A tryptophan, partnered by a phenylalanine one helical turn away, lay at the centre of the largely helical binding site on the target, a hemerythrin-like metal-binding domain protein from Noviherbaspirillum.

Target sequence: MCITLTPDSTTLGIAFMDDAHDALHRKLDQFSALSDDAFASAFEELIENVRAHFAEEEQAMQAIDFAGTSCHRGQHVQALSALHHALQRIREGAIAEGREVIGLFSQWLNFHIGSMDAMLALVMRDVQAEKASCVAA

Starting minibinder sequence: DIFEKGKELLEEFKEIFEEDFEDLSSFERLIIKQQVENAVFLLKFGRDGSEEIREFVEDQFDEMRDNLKRFKKFIKKRR

Predicted starting complex, target first:
Amino acid sequence: MCITLTPDSTTLGIAFMDDAHDALHRKLDQFSALSDDAFASAFEELIENVRAHFAEEEQAMQAIDFAGTSCHRGQHVQALSALHHALQRIREGAIAEGREVIGLFSQWLNFHIGSMDAMLALVMRDVQAEKASCVAA
Amino acid sequence: DIFEKGKELLEEFKEIFEEDFEDLSSFERLIIKQQVENAVFLLKFGRDGSEEIREFVEDQFDEMRDNLKRFKKFIKKRR
Repeated sequence: MCITLTPDSTTLGIAFMDDAHDALHRKLDQFSALSDDAFASAFEELIENVRAHFAEEEQAMQAIDFAGTSCHRGQHVQALSALHHALQRIREGAIAEGREVIGLFSQWLNFHIGSMDAMLALVMRDVQAEKASCVAA
Repeated sequence: DIFEKGKELLEEFKEIFEEDFEDLSSFERLIIKQQVENAVFLLKFGRDGSEEIREFVEDQFDEMRDNLKRFKKFIKKRR
């Protein structure tokens, strides 16, 4: 099974994470072509997708009793708070501010994947490897 | 060496914060603060880790540095 379609270090090797990250990047890329009229609805949909993905990661962290859960979840809360604030601004007419936030969130996502999510993915894989070793023993 | 790479990254984040603080948006400040947190967690993770874990931490610091290069271009281009 080959999982190398993702070109660089954004591939974590955990399917639900890699799939969600790819979907988020594709959705973020669509915003530059959206009209101002369509922007608010698309931004709200983005927030929903982000919230759902963060919930999946938090469930995975809970399932393995991940030591970094508190910090990782805190970063999720802060990112969502920033997106909700931006949506409020967009609905008040500040579409240009909303477009700027899309770019910033894309940068945030790259940092988050390459650090916090990478650590979570490593520990998840390590838990699987330890289970395999215990079964063999 | 993870400690040398981590120290260099923390100094780069500090420089952005000190030199551009008044020009940074709330979201930009959030990104920087969280990367300081991330670097600290990576250093703790690597401190008592195996050689494999230390190599992982070095790779993540290299990724973080690449992301920082893109982030610097992004905020400079916005201006």

The 79-residue binder laid its second and third helices against this pair, target Trp108 and Phe111, and the surrounding surface. Below, mutated positions always belong to the binder and the residues they contact to the target. All structures and binding effects were computed, and would require experiments to confirm them.

## Trial 1: positions 37 and 45

The mutations were glutamate 37 to serine and phenylalanine 45 to tyrosine. Glu37 had hydrogen-bonded to target Gln75, while Phe45 lay against Met119, Leu122 and Val123. Predicted affinity was essentially unchanged, and the starting sequence remained the working design. In a shifted pose, Ser37 and Tyr45 kept all these partners except Leu122, perhaps explaining the similar result.

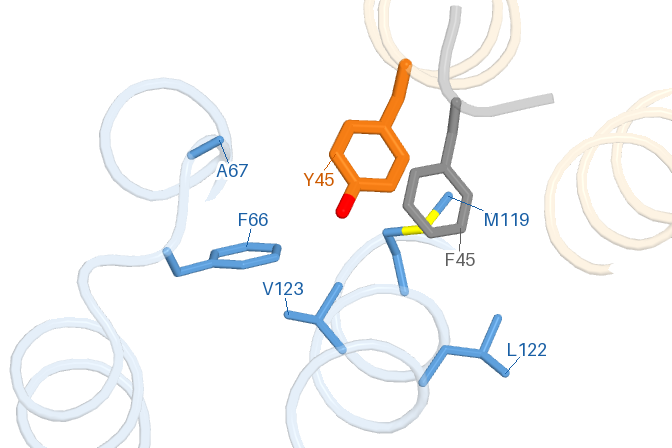
Phenylalanine 45 to tyrosine near target Met119 and Val123, with the old side chain gray, the new one orange and target residues blue. Each close-up shows one of several predicted models, with close polar atoms joined by dashes; the text counts only contacts that most of the models share.

## Trial 2: positions 31 and 34

Isoleucine 31 to leucine was paired with glutamine 34 to phenylalanine. Ile31 had touched target Trp108 and Phe111, and Gln34 had hydrogen-bonded to Gln78 and Trp108. A large predicted loss followed. The complex could not be modelled reliably, although replacing a hydrogen-bonding amide with a bulky ring was a plausible cause.

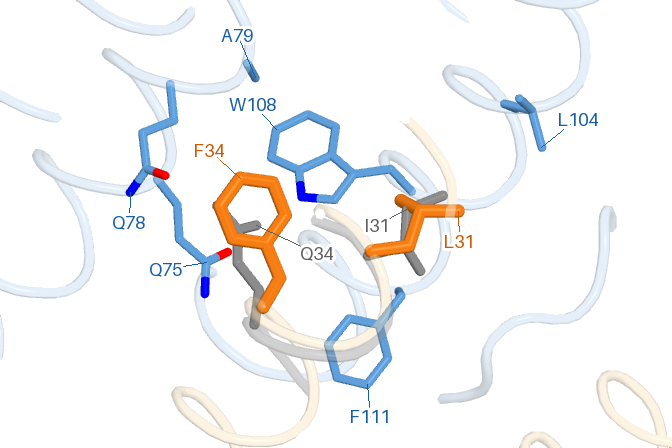
Glutamine 34 to phenylalanine and isoleucine 31 to leucine beside target Gln78, Trp108 and Phe111.

## Trial 3: positions 34 and 38

Glutamine 34 to tyrosine and asparagine 38 to leucine replaced amides that together hydrogen-bonded to target Gln75, Gln78, Trp108 and Ser115. Predicted affinity decreased sharply. No dependable binding arrangement emerged, possibly because these larger, more hydrophobic side chains disrupted the central polar network.

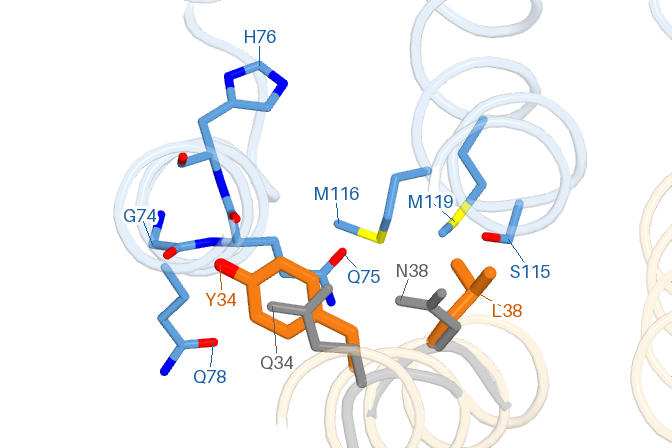
Glutamine 34 to tyrosine and asparagine 38 to leucine, overlaid on the earlier pose near target Gln75, Gln78 and Ser115.

## Trial 4: positions 27 and 60

This trial combined phenylalanine 27 to isoleucine with glutamine 60 to tyrosine. Phe27 had covered a hydrophobic patch of target Ala82, Val101, Leu104, Phe105 and Trp108, while Gln60 touched Ala118. The predicted loss was large. The binder's placement was uncertain, but isoleucine may have been too small to span the patch.

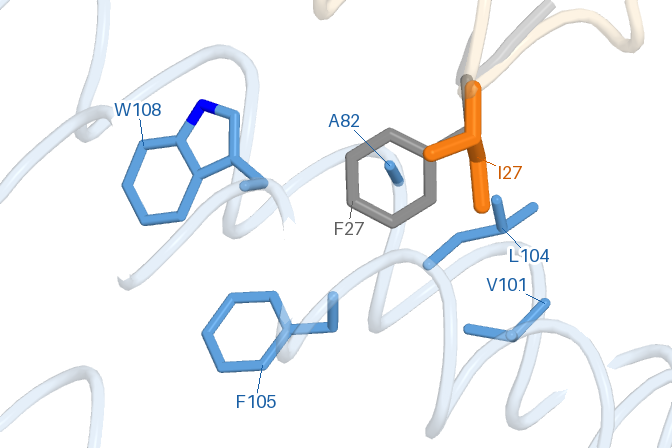
Phenylalanine 27 to isoleucine among target Val101, Leu104 and Phe105.

## Trial 5: positions 25 and 27

Serine 25 to asparagine altered a loop residue that grazed target Leu104, and phenylalanine 27 to methionine replaced the ring on the hydrophobic patch. Predicted affinity fell steeply. There was no trustworthy pose to inspect, though flexible methionine was probably a poor substitute for a broad, rigid ring.

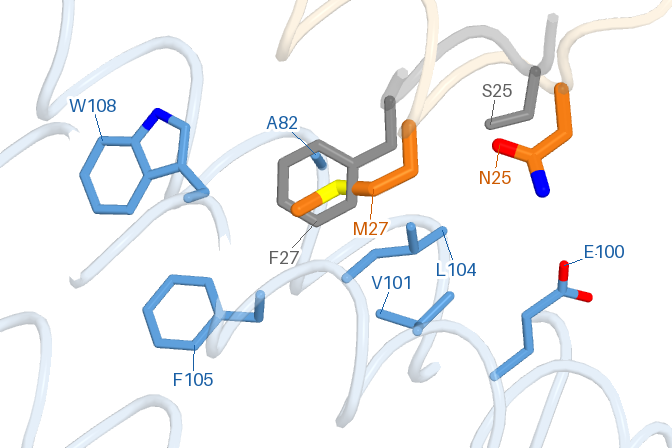
Phenylalanine 27 to methionine and serine 25 to asparagine near target Leu104 and Phe105.

## Trial 6: positions 27 and 60

Phenylalanine 27 to leucine and glutamine 60 to glutamate changed the residues facing the same patch and target Ala118, respectively. The result was a large predicted loss. Leu27 reached only Val101 and Leu104, and Glu60 made marginal contact. Incomplete coverage of the patch could explain all the position 27 variants so far, although each carried a second mutation.

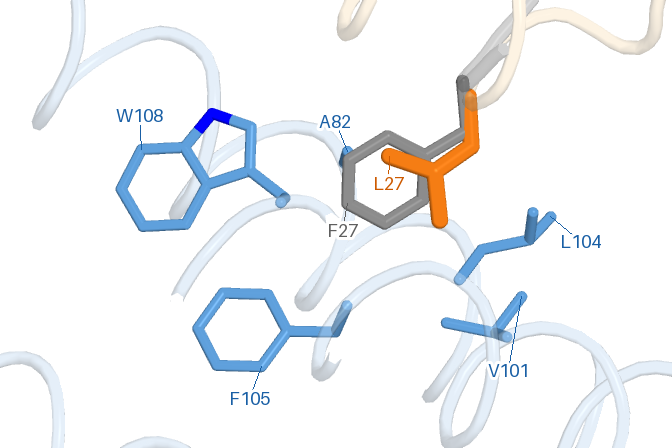
Phenylalanine 27 to leucine beside target Ala82, Val101 and Leu104.

## Trial 7: positions 37 and 45

Glutamate 37 to aspartate shortened a hydrogen-bond partner of target Gln75, while phenylalanine 45 to tyrosine altered the ring on Met119, Leu122 and Val123. Predicted affinity increased, and this variant became the working design. The binder shifted, placing Tyr45 against Ala67 and Met119. Asp37 only brushed Gln75, which now hydrogen-bonded to binder Gln34. Because trial 1 also carried Tyr45, the advantage over that variant came from aspartate rather than serine, though its slight contacts did not explain why.

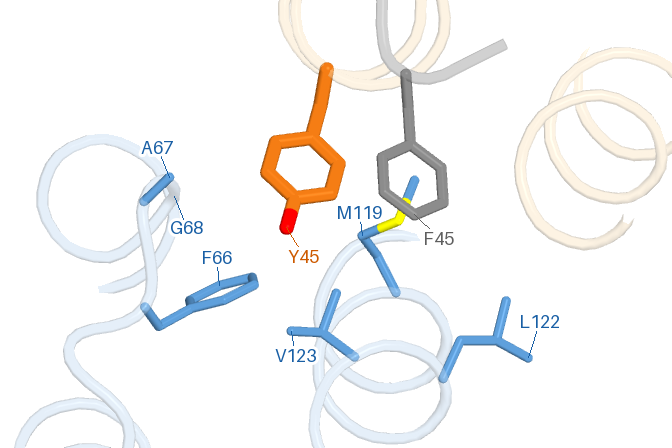
Phenylalanine 45 to tyrosine near target Ala67, Gly68 and Met119.

## Trial 8: positions 30 and 70

Leucine 30 to glutamine accompanied arginine 70 to methionine. Leu30 had rested on target Gln78 and Trp108, and Arg70 had hydrogen-bonded to the Leu5 backbone. The pair produced a large predicted loss. The binder could not be placed with confidence, and losing either hydrophobic packing or the backbone bond might have been responsible.

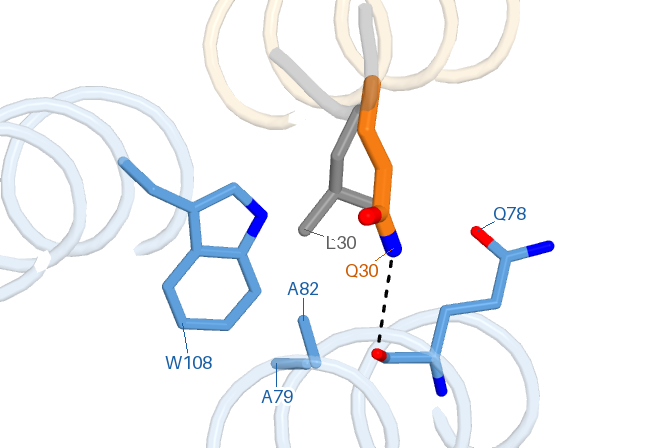
Leucine 30 to glutamine beside target Gln78 and Trp108.

## Trial 9: positions 38 and 56

The mutations were asparagine 38 to threonine and phenylalanine 56 to histidine. Asn38 had hydrogen-bonded to target Gln75 and Ser115, while Phe56 contacted Ala118, Met119 and Leu122. A predicted gain carried both into the working design. Thr38 kept the Gln75 bond and touched Phe111. His56 retained Met119 and Leu122 and hydrogen-bonded to the Ser115 backbone. Side chains that combine packing with hydrogen bonding probably suited this partly polar surface.

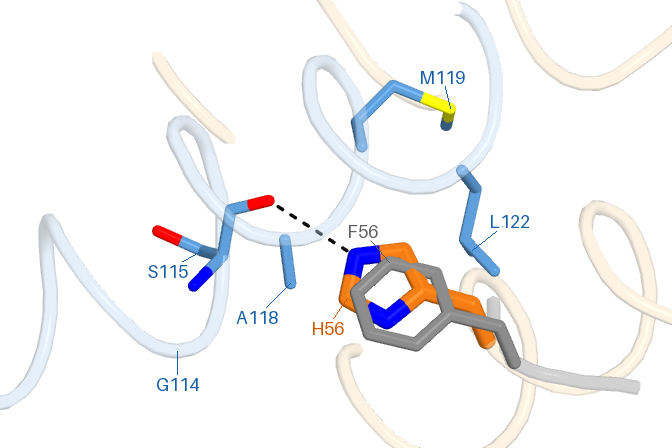
Phenylalanine 56 to histidine near target Ser115, Met119 and Leu122.

## Trial 10: positions 52 and 53

Glutamate 52 to tryptophan was tested with isoleucine 53 to valine. Both original residues had touched target Leu122, with Glu52 also forming a salt bridge to Arg125 and Ile53 reaching Met119. Predicted affinity decreased greatly. The pose moved, Trp52 kept only Leu122, and Val53 had no consistent partner, suggesting that an added ring could not replace the lost charge pair and packing.

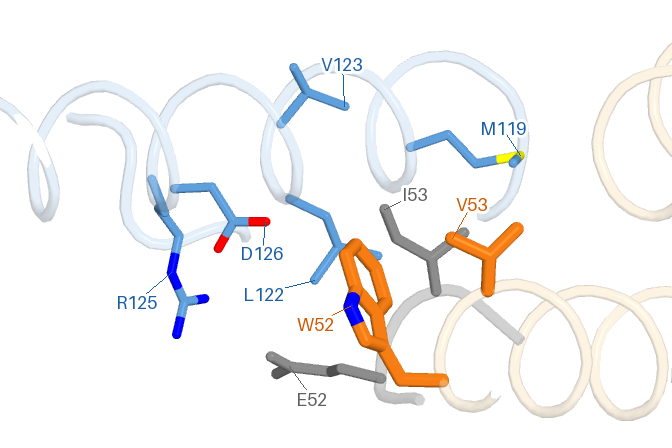
Glutamate 52 to tryptophan and isoleucine 53 to valine beside target Leu122 and Arg125.

## Trial 11: positions 13 and 63

Phenylalanine 13 to tyrosine affected a first-helix residue outside the interface, and glutamate 63 to isoleucine a neighbour of target Phe111. Predicted affinity held about level, and neither mutation was kept. Tyr13 stayed clear of the target and Ile63 still met Phe111, so this contact apparently did not require a charge.

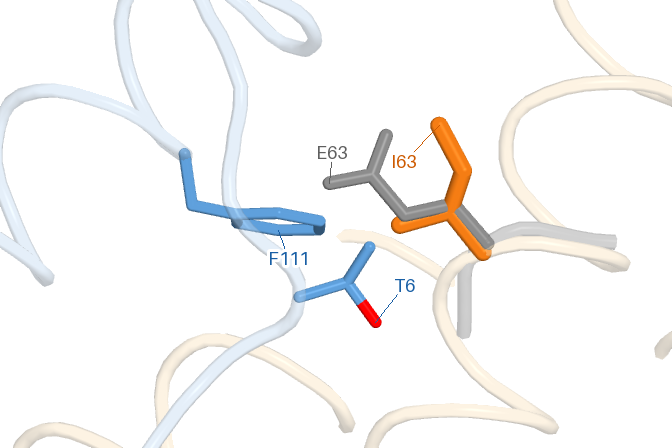
Glutamate 63 to isoleucine near target Thr6 and Phe111.

## Trial 12: positions 33 and 41

Lysine 33 to isoleucine was combined with phenylalanine 41 to asparagine. Lys33 had touched target Gln78, while Phe41 sat among Phe66, Gly68, Cys71, Met116 and Met119. There was a large predicted loss. In the altered pose, Ile33 lost contact and Asn41 reached only Cys71. A small amide probably left this mostly nonpolar patch underfilled.

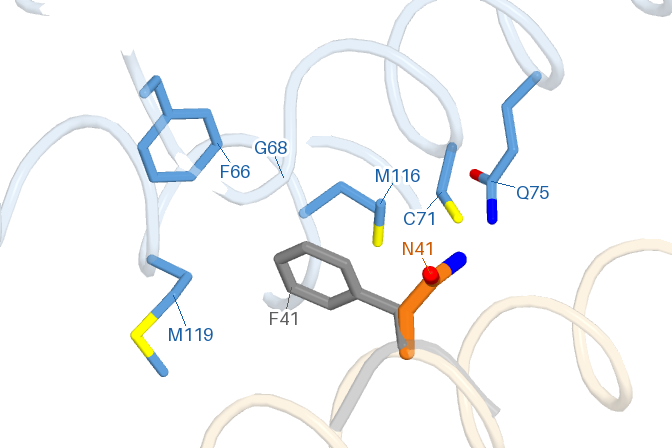
Phenylalanine 41 to asparagine among target Cys71, Met116 and Met119.

## Trial 13: positions 37 and 45

This trial changed aspartate 37 to serine and tyrosine 45 to glutamate. Asp37 had grazed target Gln75 and Gln78, while Tyr45 lay on Ala67 and Gly68 and hydrogen-bonded to the Ala67 backbone. Predicted affinity decreased. Ser37 gained a bond to Gln75, but Glu45 left the loop for Met119. Both mutations may have contributed, since serine had already fared worse than aspartate at position 37.

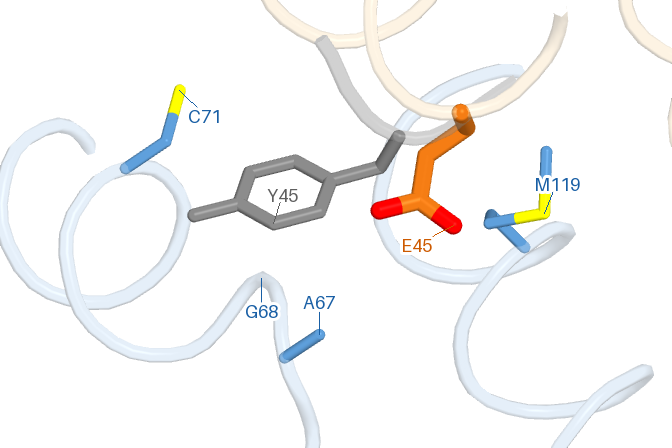
Tyrosine 45 to glutamate near target Ala67, Gly68 and Met119.

## Trial 14: positions 27 and 64

Phenylalanine 27 to valine came with methionine 64 to valine. Phe27 now covered target Ala82, Leu83, Val101, Leu104 and Phe105, and Met64 touched Phe111. The outcome was a predicted loss. Val27 retained only Val101 and Leu104, and Val64 scarcely reached Phe111, consistent with side chains too short for these surfaces.

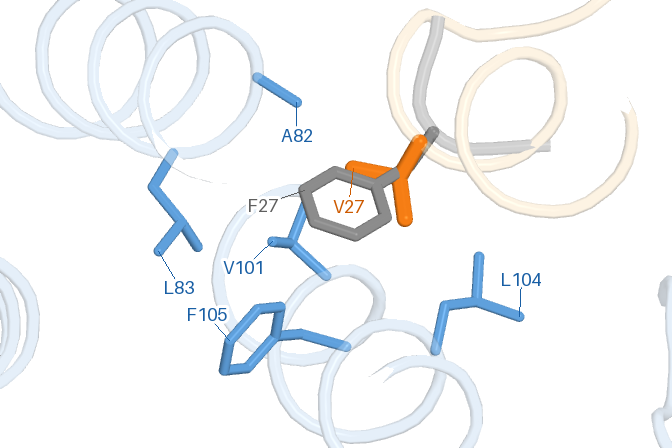
Phenylalanine 27 to valine among target Leu83, Val101 and Leu104.

## Trial 15: positions 31 and 71

Isoleucine 31 to lysine and phenylalanine 71 to glutamate replaced residues that both touched target Ile3 and Leu5, with Ile31 also contacting Leu104 and Trp108. Predicted affinity went down. Lys31 kept Leu104 and hydrogen-bonded to Gln107, whereas Glu71 made no lasting contact. The new bond apparently did not repay the lost hydrophobic packing.

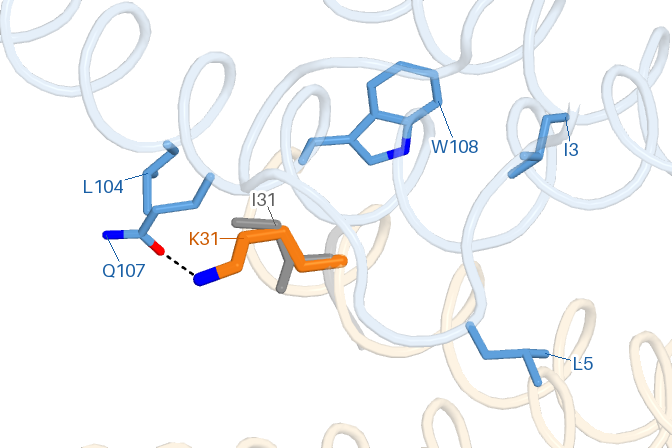
Isoleucine 31 to lysine beside target Leu104, Gln107 and Trp108.

## Trial 16: positions 35 and 60

Glutamine 35 to serine was paired with glutamine 60 to tyrosine. Gln35 had leaned on target Phe111, while Gln60 touched Ser115 and hydrogen-bonded to the Gly114 backbone. A large predicted loss resulted. Ser35 hardly reached Phe111, Tyr60 met Gly114 without the bond, and binder Gln34 lost its bond to the Trp108 backbone. Serine may have been too short, or tyrosine too bulky.

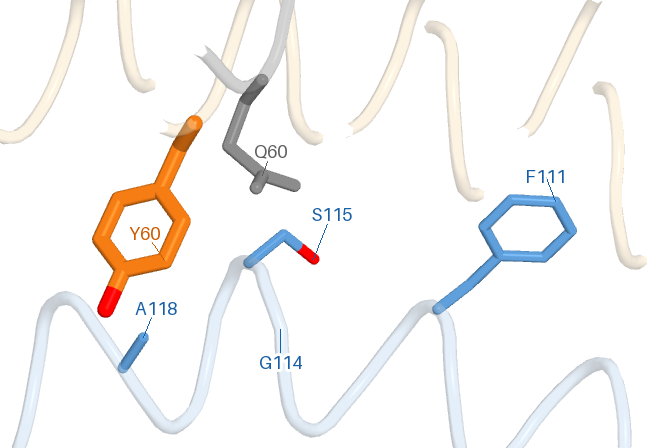
Glutamine 60 to tyrosine near target Gly114 and Ser115.

## Trial 17: positions 52 and 53

Glutamate 52 to isoleucine replaced the salt-bridge partner of target Arg125, and isoleucine 53 to threonine altered a contact with Met119 and Leu122. Predicted affinity declined. Ile52 only skimmed Leu122, and Thr53 kept Met119 alone. As in trial 10, the missing salt bridge and thinner packing were likely causes that could not be separated.

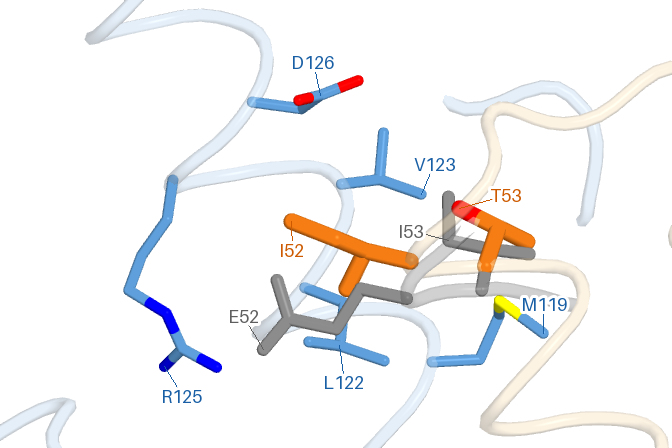
Isoleucine 53 to threonine and glutamate 52 to isoleucine near target Met119, Leu122 and Arg125.

## Trial 18: positions 41 and 45

The mutations were phenylalanine 41 to aspartate and tyrosine 45 to methionine. Phe41 had occupied the patch around target Cys71, Met116 and Met119, and Tyr45 had covered Ala67 and Gly68. Predicted affinity dropped sharply. The binder moved, leaving Asp41 with only Cys71 and Met45 with Met119. As in trial 12, a short polar residue seemed ill suited to position 41.

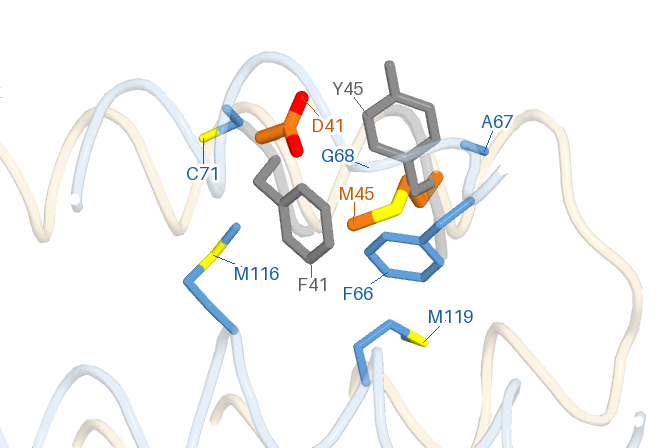
Phenylalanine 41 to aspartate and tyrosine 45 to methionine near target Ala67, Cys71 and Met119.

## Trial 19: positions 35 and 60

Glutamine 35 to histidine changed a neighbour of target Phe111, and glutamine 60 to valine changed the residue contacting Gly114 and Ser115. The pair gave a predicted gain and was retained. His35 stayed against Phe111, while Val60 gave up the Gly114 hydrogen bond and nestled against Phe111 and Ser115. The contrast with trial 16 suggested a benefit from fuller packing around Phe111.

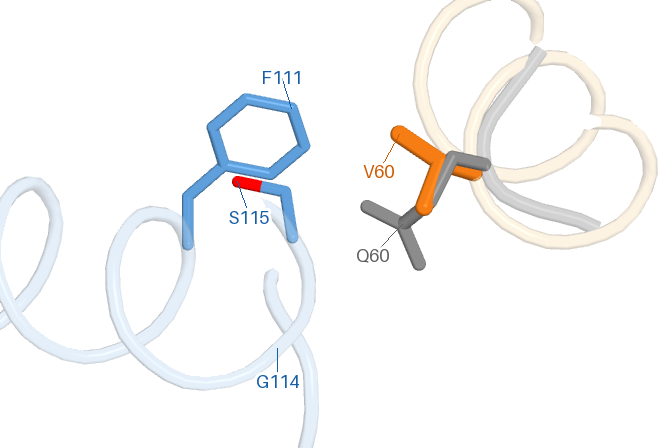
Glutamine 60 to valine beside target Phe111, Gly114 and Ser115.

## The design and its interface

The trial 19 variant was the best overall, with a large predicted gain over the start. It carried the new residues His35, Asp37, Thr38, Tyr45, His56 and Val60.

Final sequence: DIFEKGKELLEEFKEIFEEDFEDLSSFERLIIKQHVDTAVFLLKYGRDGSEEIREHVEDVFDEMRDNLKRFKKFIKKRR

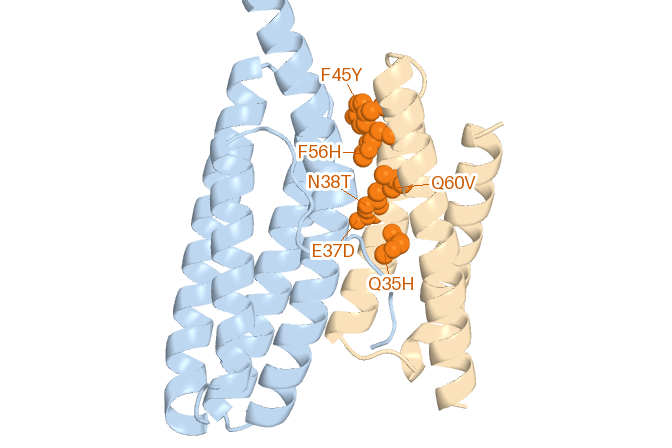
The final complex, with the target pale blue, the binder pale orange and side chains differing from the start shown as orange spheres.

Because mutations came in pairs, most preferences at single positions remained inferences. The predictions favored aromatic anchors toward both ends of the binder's second helix: Phe27 on the patch around target Val101 and Phe105, Phe41 against Cys71, Met116 and Met119, and Tyr45 on the Ala67 loop. Between them, they favored aliphatic Leu30 and Ile31 against target Trp108, hydrogen bonds from Gln34 to the Trp108 backbone and from Thr38 to Gln75, and aspartate over serine at position 37. Binder His35, Val60 and Met64 supplied packing around target Phe111, His56 combined packing with a bond to target Ser115, and Glu52 and Ile53 were best left in place, although the final model no longer showed the Arg125 salt bridge.

The predictions disfavored nonaromatic replacements at binder positions 27, 41 and 45, polar or charged residues at 30, 31 and 71, and bulky rings at 34, 52 and 60.